# Designing a minibinder for a putative quinol monooxygenase

The target is a putative quinol monooxygenase from Pseudomonadota.

Target sequence: MIKMTLSALALGLAGVGVTTIPAAAQTPAPTYRQLDAGEHALVVRFTVLPEQRENFLRVMKARIADSRTHPAVVDFRILATADPLVFQGFESFTSRAAFQEFARTPQSHAFLTEMKSILARYLEVSFLTPLP

Starting binder: DDAVFDQLSPELLAAVLKAAGKTSPSEFTDRQKRNLQNIINTYREMYGDDWPDYVADQAEFLKKEA

This is the structural model for those sequences.
């Protein structure tokens, strides 16, 4: 008998299969979509001062929670990297105009102001559009 | 490449220089010019035509990357 509770348990990290345990086998397949024409996206790298790492995590968790309240936001994913001082974000919005509305919120201004003391360097941003 | 400064009004250039701790455009390294261009590009995307109102606030990052 093979204990493949792994996806829920041991091997979920690589996206490889989980053991045959019924709960894992009954998990609905995840769904996803590509971005639609007109949606606007970016990737961003945050490089954090060593003494500010805890502050970054606290501020970023609040920013993620705030992003859930804005109708312009499609994705707002902030991820750790192998470097403990480097974080990678993927953000997407319903349109370029919606992104600009999000950027003009007082919360976005406050976030950028807080980042001035937290980051070792300016945000490294690349703007993206849907695959043609 | 000094083209990055052509995007700035004289008033905005003065504010950017002050925020960066510089007295003239010639004091910028090539890396600092690229970083300034990146700040400008990001703020054009965020604020559209209003970007000049905000960009000087972020120019102090250029001190960190001398």
């Amino acid at each position: 008998m093979i204990k493949m509770t792994l996806s829920a348990l041991a091997l979920g990290l690589a996206g490889v299969g989980v053991t045959t345990i019924p709960a894992a086998a009954q998990t609905p397949a995840p769904t996803y979509r590509q971005l639609d024409a007109g949606e606007h996206a970016l990737v961003v790298r945050f490089t954090v001062l060593p003494e500010q790492r805890e502050n970054f995590l606290r501020v970023m968790k609040a920013r993620i929670a705030d992003s859930r309240t804005h109708p312009a936001v499609v994705d707002f994913r902030i991820l750790a990297t192998a470097d403990p001082l480097v974080f990678q974000g993927f953000e997407s919005f319903t349109s370029r105009a919606a992104f600009q509305e999000f950027a003009r919120t007082p919360q976005s201004h406050a976030f950028l102001t807080e980042m001035k003391s937290i980051l070792a360097r300016y945000l490294e941003v690349s703007f993206l559009t849907p695959l043609p | 490449d000094d083209a990055v400064f052509d995007q700035l009004s004289p008033e905005l250039l003065a504010a950017v220089l002050k925020a960066a701790g510089k007295t003239s455009p010639s004091e910028f390294t090539d890396r600092q010019k690229r970083n300034l261009q990146n700040i400008i590009n990001t703020y054009r995307e965020m604020y559209g035509d209003d970007w000049p109102d905000y960009v000087a606030d972020q120019a102090e990052f250029l001190k960190k990357e001398a």

All structures and binding effects here are computed predictions; none is a laboratory measurement.

1. What is the verdict on changing the binder's lysine 64 to arginine? In the parent, meaning the best design so far, Lys64 hydrogen-bonds to the backbone of target Lys116 and Leu119. The prediction is neutral, so the parent stays. Arginine, another long, positive donor, makes the same bonds.

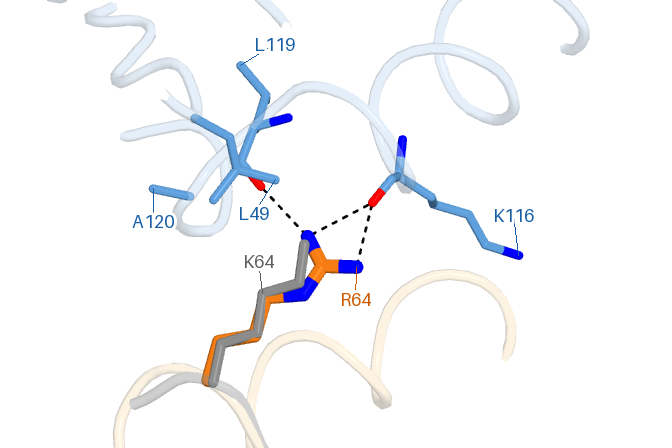
Lysine 64 to arginine near target Lys116, Leu119 and Ala120, with the old side chain gray, the new one orange and target residues blue. Here and below, any dashes link polar atoms that lie close in one sampled model; the discussion ignores those that don't recur across predictions.

2. Would the binder be expected to lose grip with phenylalanine 61 to tyrosine? Phe61 rests against target Lys116, Leu119, Arg121 and Tyr122. No, its predicted grip stays about the same. Tyrosine trades the Leu119 contact for hydrogen bonds to the backbone of target Met115 and Lys116, apparently an even exchange.

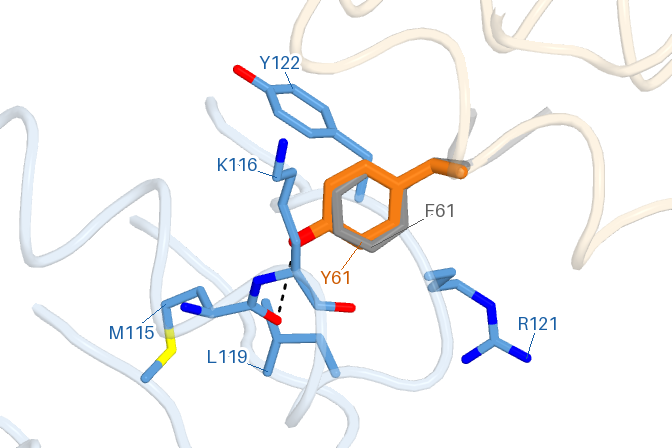
Phenylalanine 61 to tyrosine, with target Met115, Lys116, Leu119, Arg121 and Tyr122.

3. Is a variant combining glutamate 45 to aspartate, tyrosine 54 to arginine, aspartate 57 to asparagine and lysine 64 to arginine predicted to bind better or worse? Glu45 and Asp57 form salt bridges with target Arg96 and Lys116, Tyr54 touches target His109, and Lys64 bonds to the target's backbone. Worse, by prediction, and the binder cannot be placed reliably. Added positive charge may suit this basic surface poorly, but no substitution can be singled out.

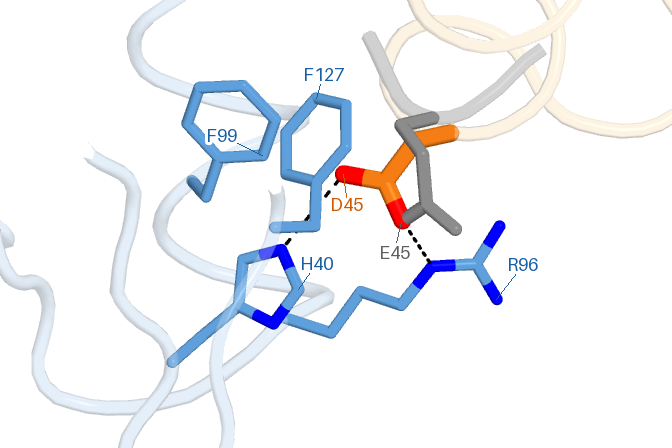
Glutamate 45 to aspartate, with target Arg96, Phe99 and Phe127.

4. Briefly, what does arginine 44 to valine do to modelled binding? Arg44 only grazes target Arg96 and Gln100. It has no appreciable predicted effect. Valine is equally peripheral, which probably explains the tolerance.

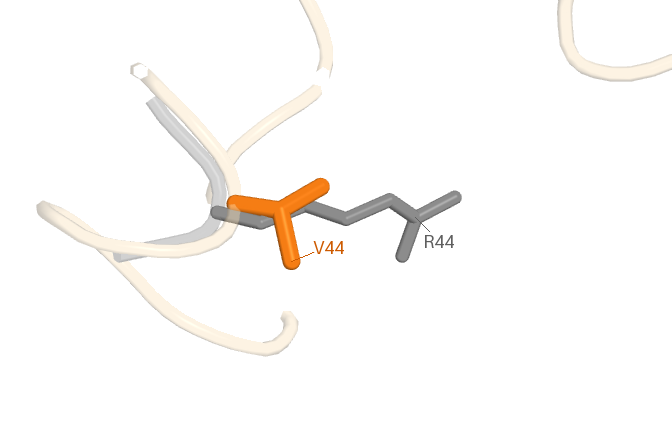
Arginine 44 to valine, with no target residue close enough to draw.

5. Is aspartate 50 to glutamate positive, negative or null for predicted affinity? Asp50 forms a salt bridge with target Arg104. Null, most likely, in the model. The longer acid hardly meets Arg104, suggesting that this bridge contributes little.

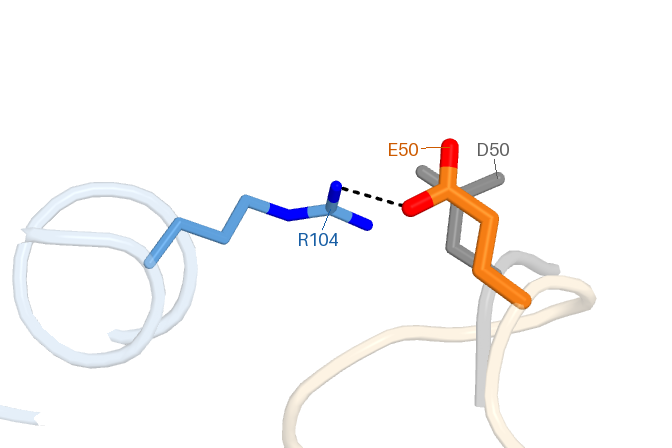
Aspartate 50 to glutamate, with target Arg104.

6. Is computed binding diminished by phenylalanine 61 to glutamine, replacing the ring that lies against target Lys116, Leu119, Arg121 and Tyr122? No, predicted binding is about level, and the starting design remains the parent. Glutamine keeps the Tyr122 contact and bonds to the Lys116 backbone. The binder's Asn35 and Asn38 take over from Thr42 and Tyr43 at target Tyr122, perhaps compensating for the lost ring.

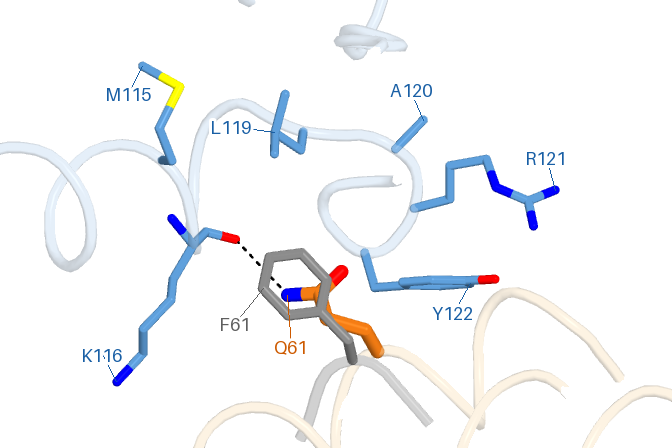
Phenylalanine 61 to glutamine, with target Lys116, Leu119, Arg121 and Tyr122.

7. How should we judge glutamate 45 to glycine? Glu45, in the binder's third helix, pairs with target Arg96, touches Phe127 and makes a backbone hydrogen bond with Gln100. The predicted benefit is large, and this becomes the parent. Of those contacts only the backbone bond survives, while the binder's Asn35 and Asn38 now hydrogen-bond to target Tyr122. Removing the side chain may let the helix settle better, though the contacts alone do not explain so large a gain.

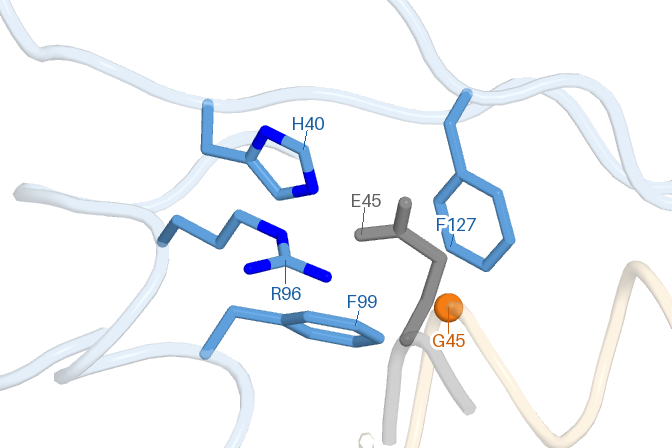
Glutamate 45 to glycine, with target Arg96, Phe99 and Phe127.

8. Would modelled grip suffer with isoleucine 39 to threonine, threonine 42 to phenylalanine, arginine 44 to tryptophan and aspartate 50 to valine? Ile39 touches target Tyr122, Thr42 touches Val125, Arg44 is peripheral, and Asp50 pairs with Arg104. Yes, predicted grip loosens greatly, and no dependable binding arrangement emerges. The new rings may crowd the helix's approach, but the causes cannot be separated.

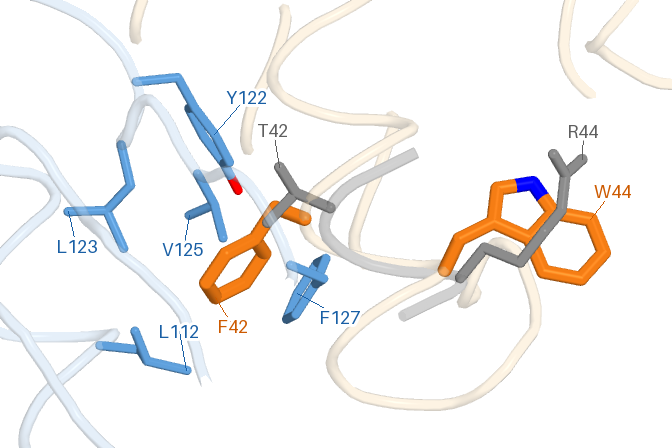
Threonine 42 to phenylalanine and arginine 44 to tryptophan, with target Tyr122, Val125 and Phe127.

9. Would the tyrosine 43 to leucine variant be expected to bind better or worse than the parent? Tyr43 now just brushes target Leu112 and Leu123. Neither; the prediction is about the same, and the parent stays. Leucine only skims target Tyr122, and the binder's Asn38 shifts its hydrogen bond from Tyr122 to the Leu123 backbone, seemingly at no net cost.

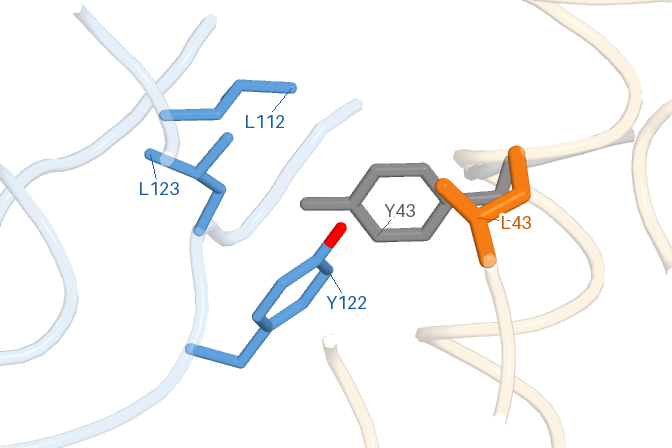
Tyrosine 43 to leucine, with target Leu112, Tyr122 and Leu123.

10. What happens to computed binding when we combine threonine 23 to serine, tyrosine 43 to leucine, phenylalanine 61 to tyrosine and lysine 64 to arginine? Thr23 has no lasting target contact, Tyr43 has little, Phe61 lies against the target's Lys116–Tyr122 stretch, and Lys64 bonds to the Leu119 backbone. Predicted binding improves, and all four enter the parent. Tyr61 bonds to the backbone of target Met115 and Lys116, and Arg64 to that of Lys116 and Leu119. These donors plausibly satisfy carbonyls exposed where a target helix ends. Yet three of the substitutions were neutral alone and Ser23 is untested alone, so the credit stays with the set.

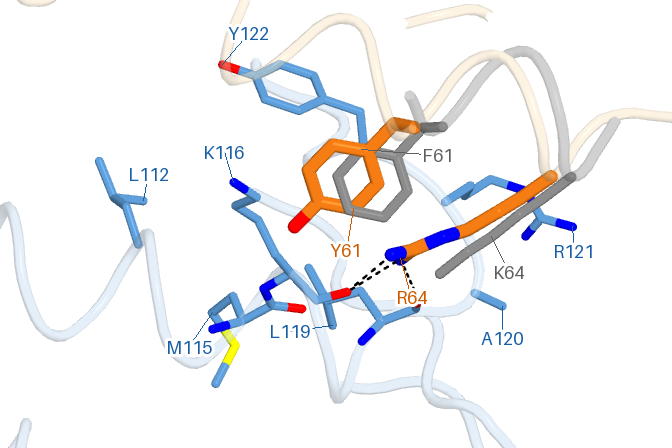
Phenylalanine 61 to tyrosine and lysine 64 to arginine, with target Met115, Lys116, Leu119 and Tyr122.

11. How would you rate asparagine 41 to threonine, tyrosine 47 to methionine, aspartate 57 to tyrosine and tyrosine 61 to proline for predicted affinity? Asn41 grazes target Phe127, Tyr47 touches Ala103, Arg104 and His109, Asp57 pairs with Lys116, and Tyr61 bonds to the target's backbone. Strongly negative, the model suggests. Met47 makes fewer contacts, Tyr57 gains target Thr113 but forfeits the salt bridge, and Pro61 retains only Arg121. Proline may also distort the binder's fourth helix, though its share of the loss is unknown.

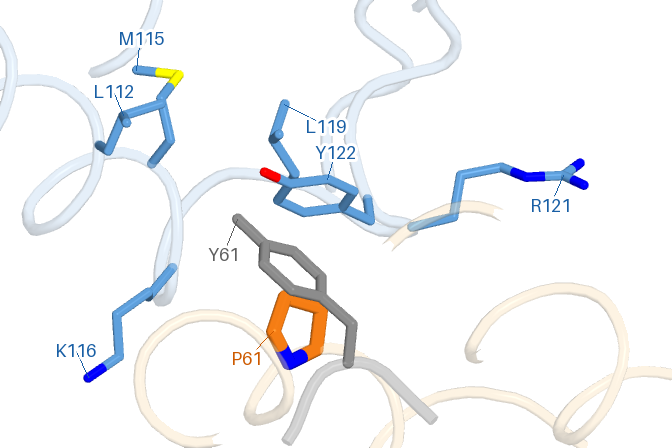
Tyrosine 61 to proline, with target Met115, Lys116, Arg121 and Tyr122.

12. Is modelled binding reduced by isoleucine 39 to methionine, leucine 43 to methionine, glycine 48 to serine and tyrosine 54 to alanine? Ile39 touches target Tyr122, Leu43 and Gly48 skim Tyr122 and Gln100 respectively, and Tyr54 meets His109. Yes, it is predicted to fall. Both methionines reach Tyr122, but Ala54 loses His109. That lost ring contact could matter, as could replacing a flexible loop glycine; the trial cannot distinguish them.

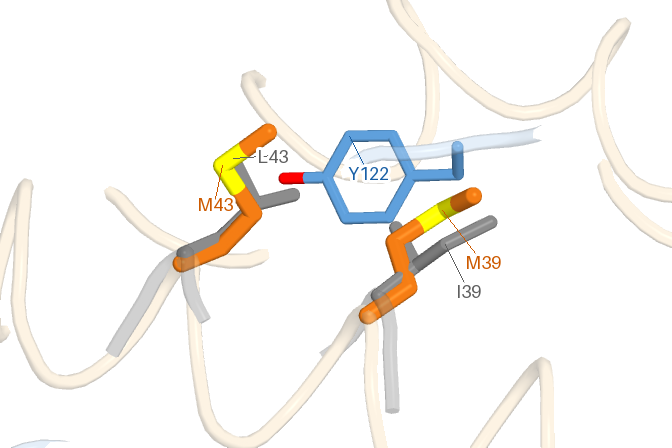
Isoleucine 39 to methionine and leucine 43 to methionine, with target Tyr122.

13. What is the verdict on asparagine 35 to alanine? In this parent, Asn35 has no persistent target contact. The prediction is beneficial, and Ala35 is carried forward. Alanine sits against target Tyr122, and the binder's Asn38 again hydrogen-bonds to that residue. A small, helix-favoring side chain probably fits well beside the ring.

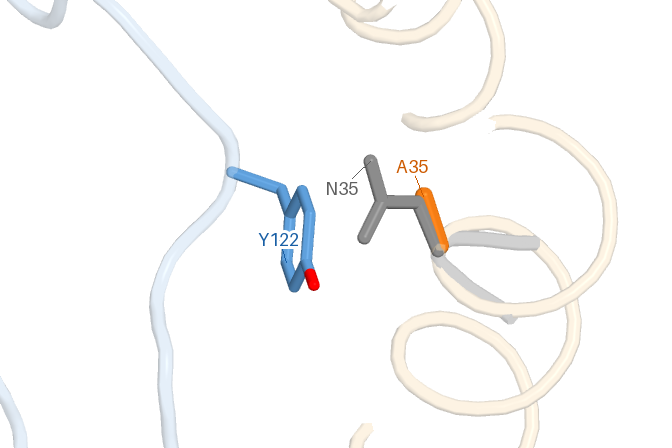
Asparagine 35 to alanine, with target Tyr122.

14. Would the binder be expected to lose hold with alanine 35 to phenylalanine, asparagine 38 to tyrosine, tyrosine 47 to proline and tyrosine 61 to tryptophan? Ala35, Asn38 and Tyr61 all touch target Tyr122, while Tyr47 meets Ala103 and Arg104. Yes, its predicted hold weakens sharply, leaving no trustworthy placement. Crowding around Tyr122 and a helix disrupted by proline are both plausible, but neither is isolated.

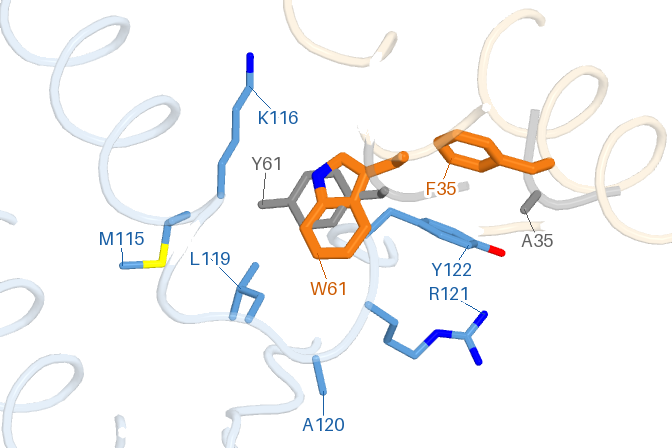
Tyrosine 61 to tryptophan and alanine 35 to phenylalanine, with target Lys116, Arg121 and Tyr122.

15. Is the tyrosine 61 to lysine variant predicted to bind better or worse? Tyr61 bonds to the backbone of target Met115 and Lys116 and lies against Lys116, Arg121 and Tyr122. Far worse, by prediction. Lysine keeps that packing and bonds to the backbone of Lys116 and Leu119, but the binder's Arg64 loses its bonds there. Since uncharged glutamine was tolerated in the starting design, the likely trouble is a positive charge competing with Arg64 amid basic target residues.

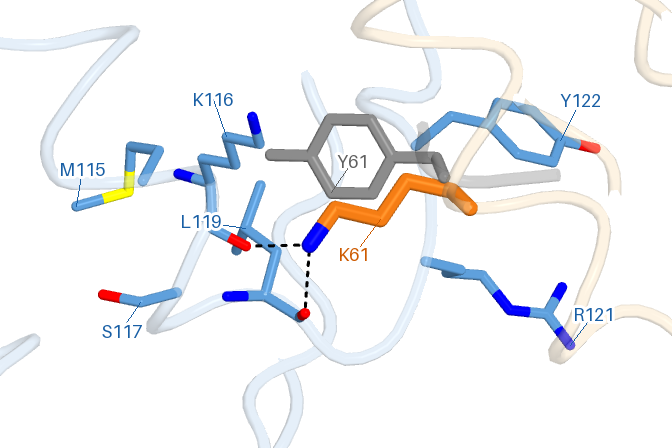
Tyrosine 61 to lysine, with target Met115, Lys116, Leu119, Arg121 and Tyr122.

16. In short, what does arginine 64 to serine do? Arg64 bonds to the backbone of target Lys116 and Leu119 and touches Ala120. It greatly impairs predicted binding. Serine only brushes Ala120, and the binder's Ala35 and Asn38 lose target Tyr122. Serine is probably too short to reach the backbone that both lysine and arginine engage.

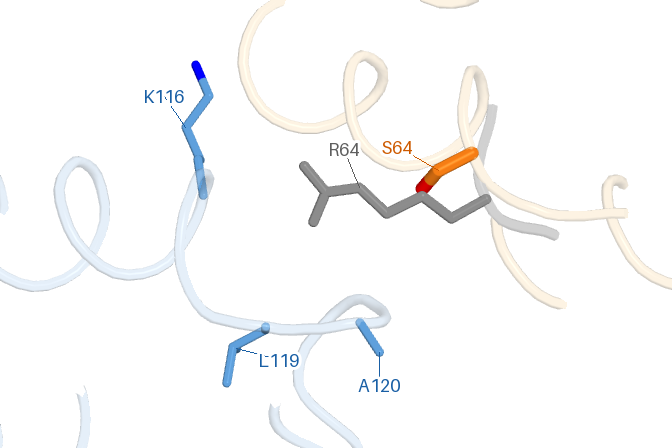
Arginine 64 to serine, with target Lys116, Leu119 and Ala120.

The best design comes from trial 13. It carries Ser23, Ala35, Leu43, Gly45, Tyr61 and Arg64, has a confidently modelled interface, and is predicted to bind far better than the start.

Final binder: DDAVFDQLSPELLAAVLKAAGKSSPSEFTDRQKRALQNIINTLRGMYGDDWPDYVADQAEYLKREA

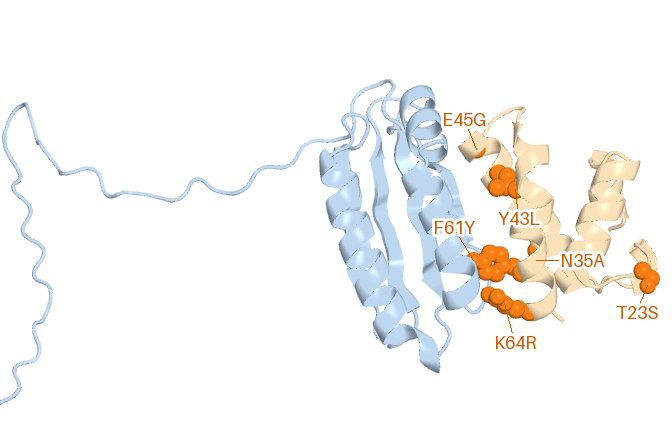
The final complex, with the target pale blue, the binder pale orange and side chains that differ from the start as orange spheres.

So what does this target want? The predictions favor a long, positive donor at binder position 64 and an uncharged residue at 61, tyrosine in the best design, both engaging the target's Met115–Leu119 backbone. They favor glycine at 45, even at the cost of a salt bridge, and alanine at 35, which joins Asn38 and Ile39 around target Tyr122.

The modelled interface also uses the binder's Met46 and Tyr47 against target Ala103, Tyr54 against His109, and the acids Asp57, Glu60 and Glu65 against Lys116 and Arg121, though none is tested alone. Positions 43, 44 and 50 tolerate the single substitutions tried. The predictions argue against lysine at 61 and a short side chain at 64 and, less certainly, against prolines in the contacting helices or extra bulky rings around target Tyr122.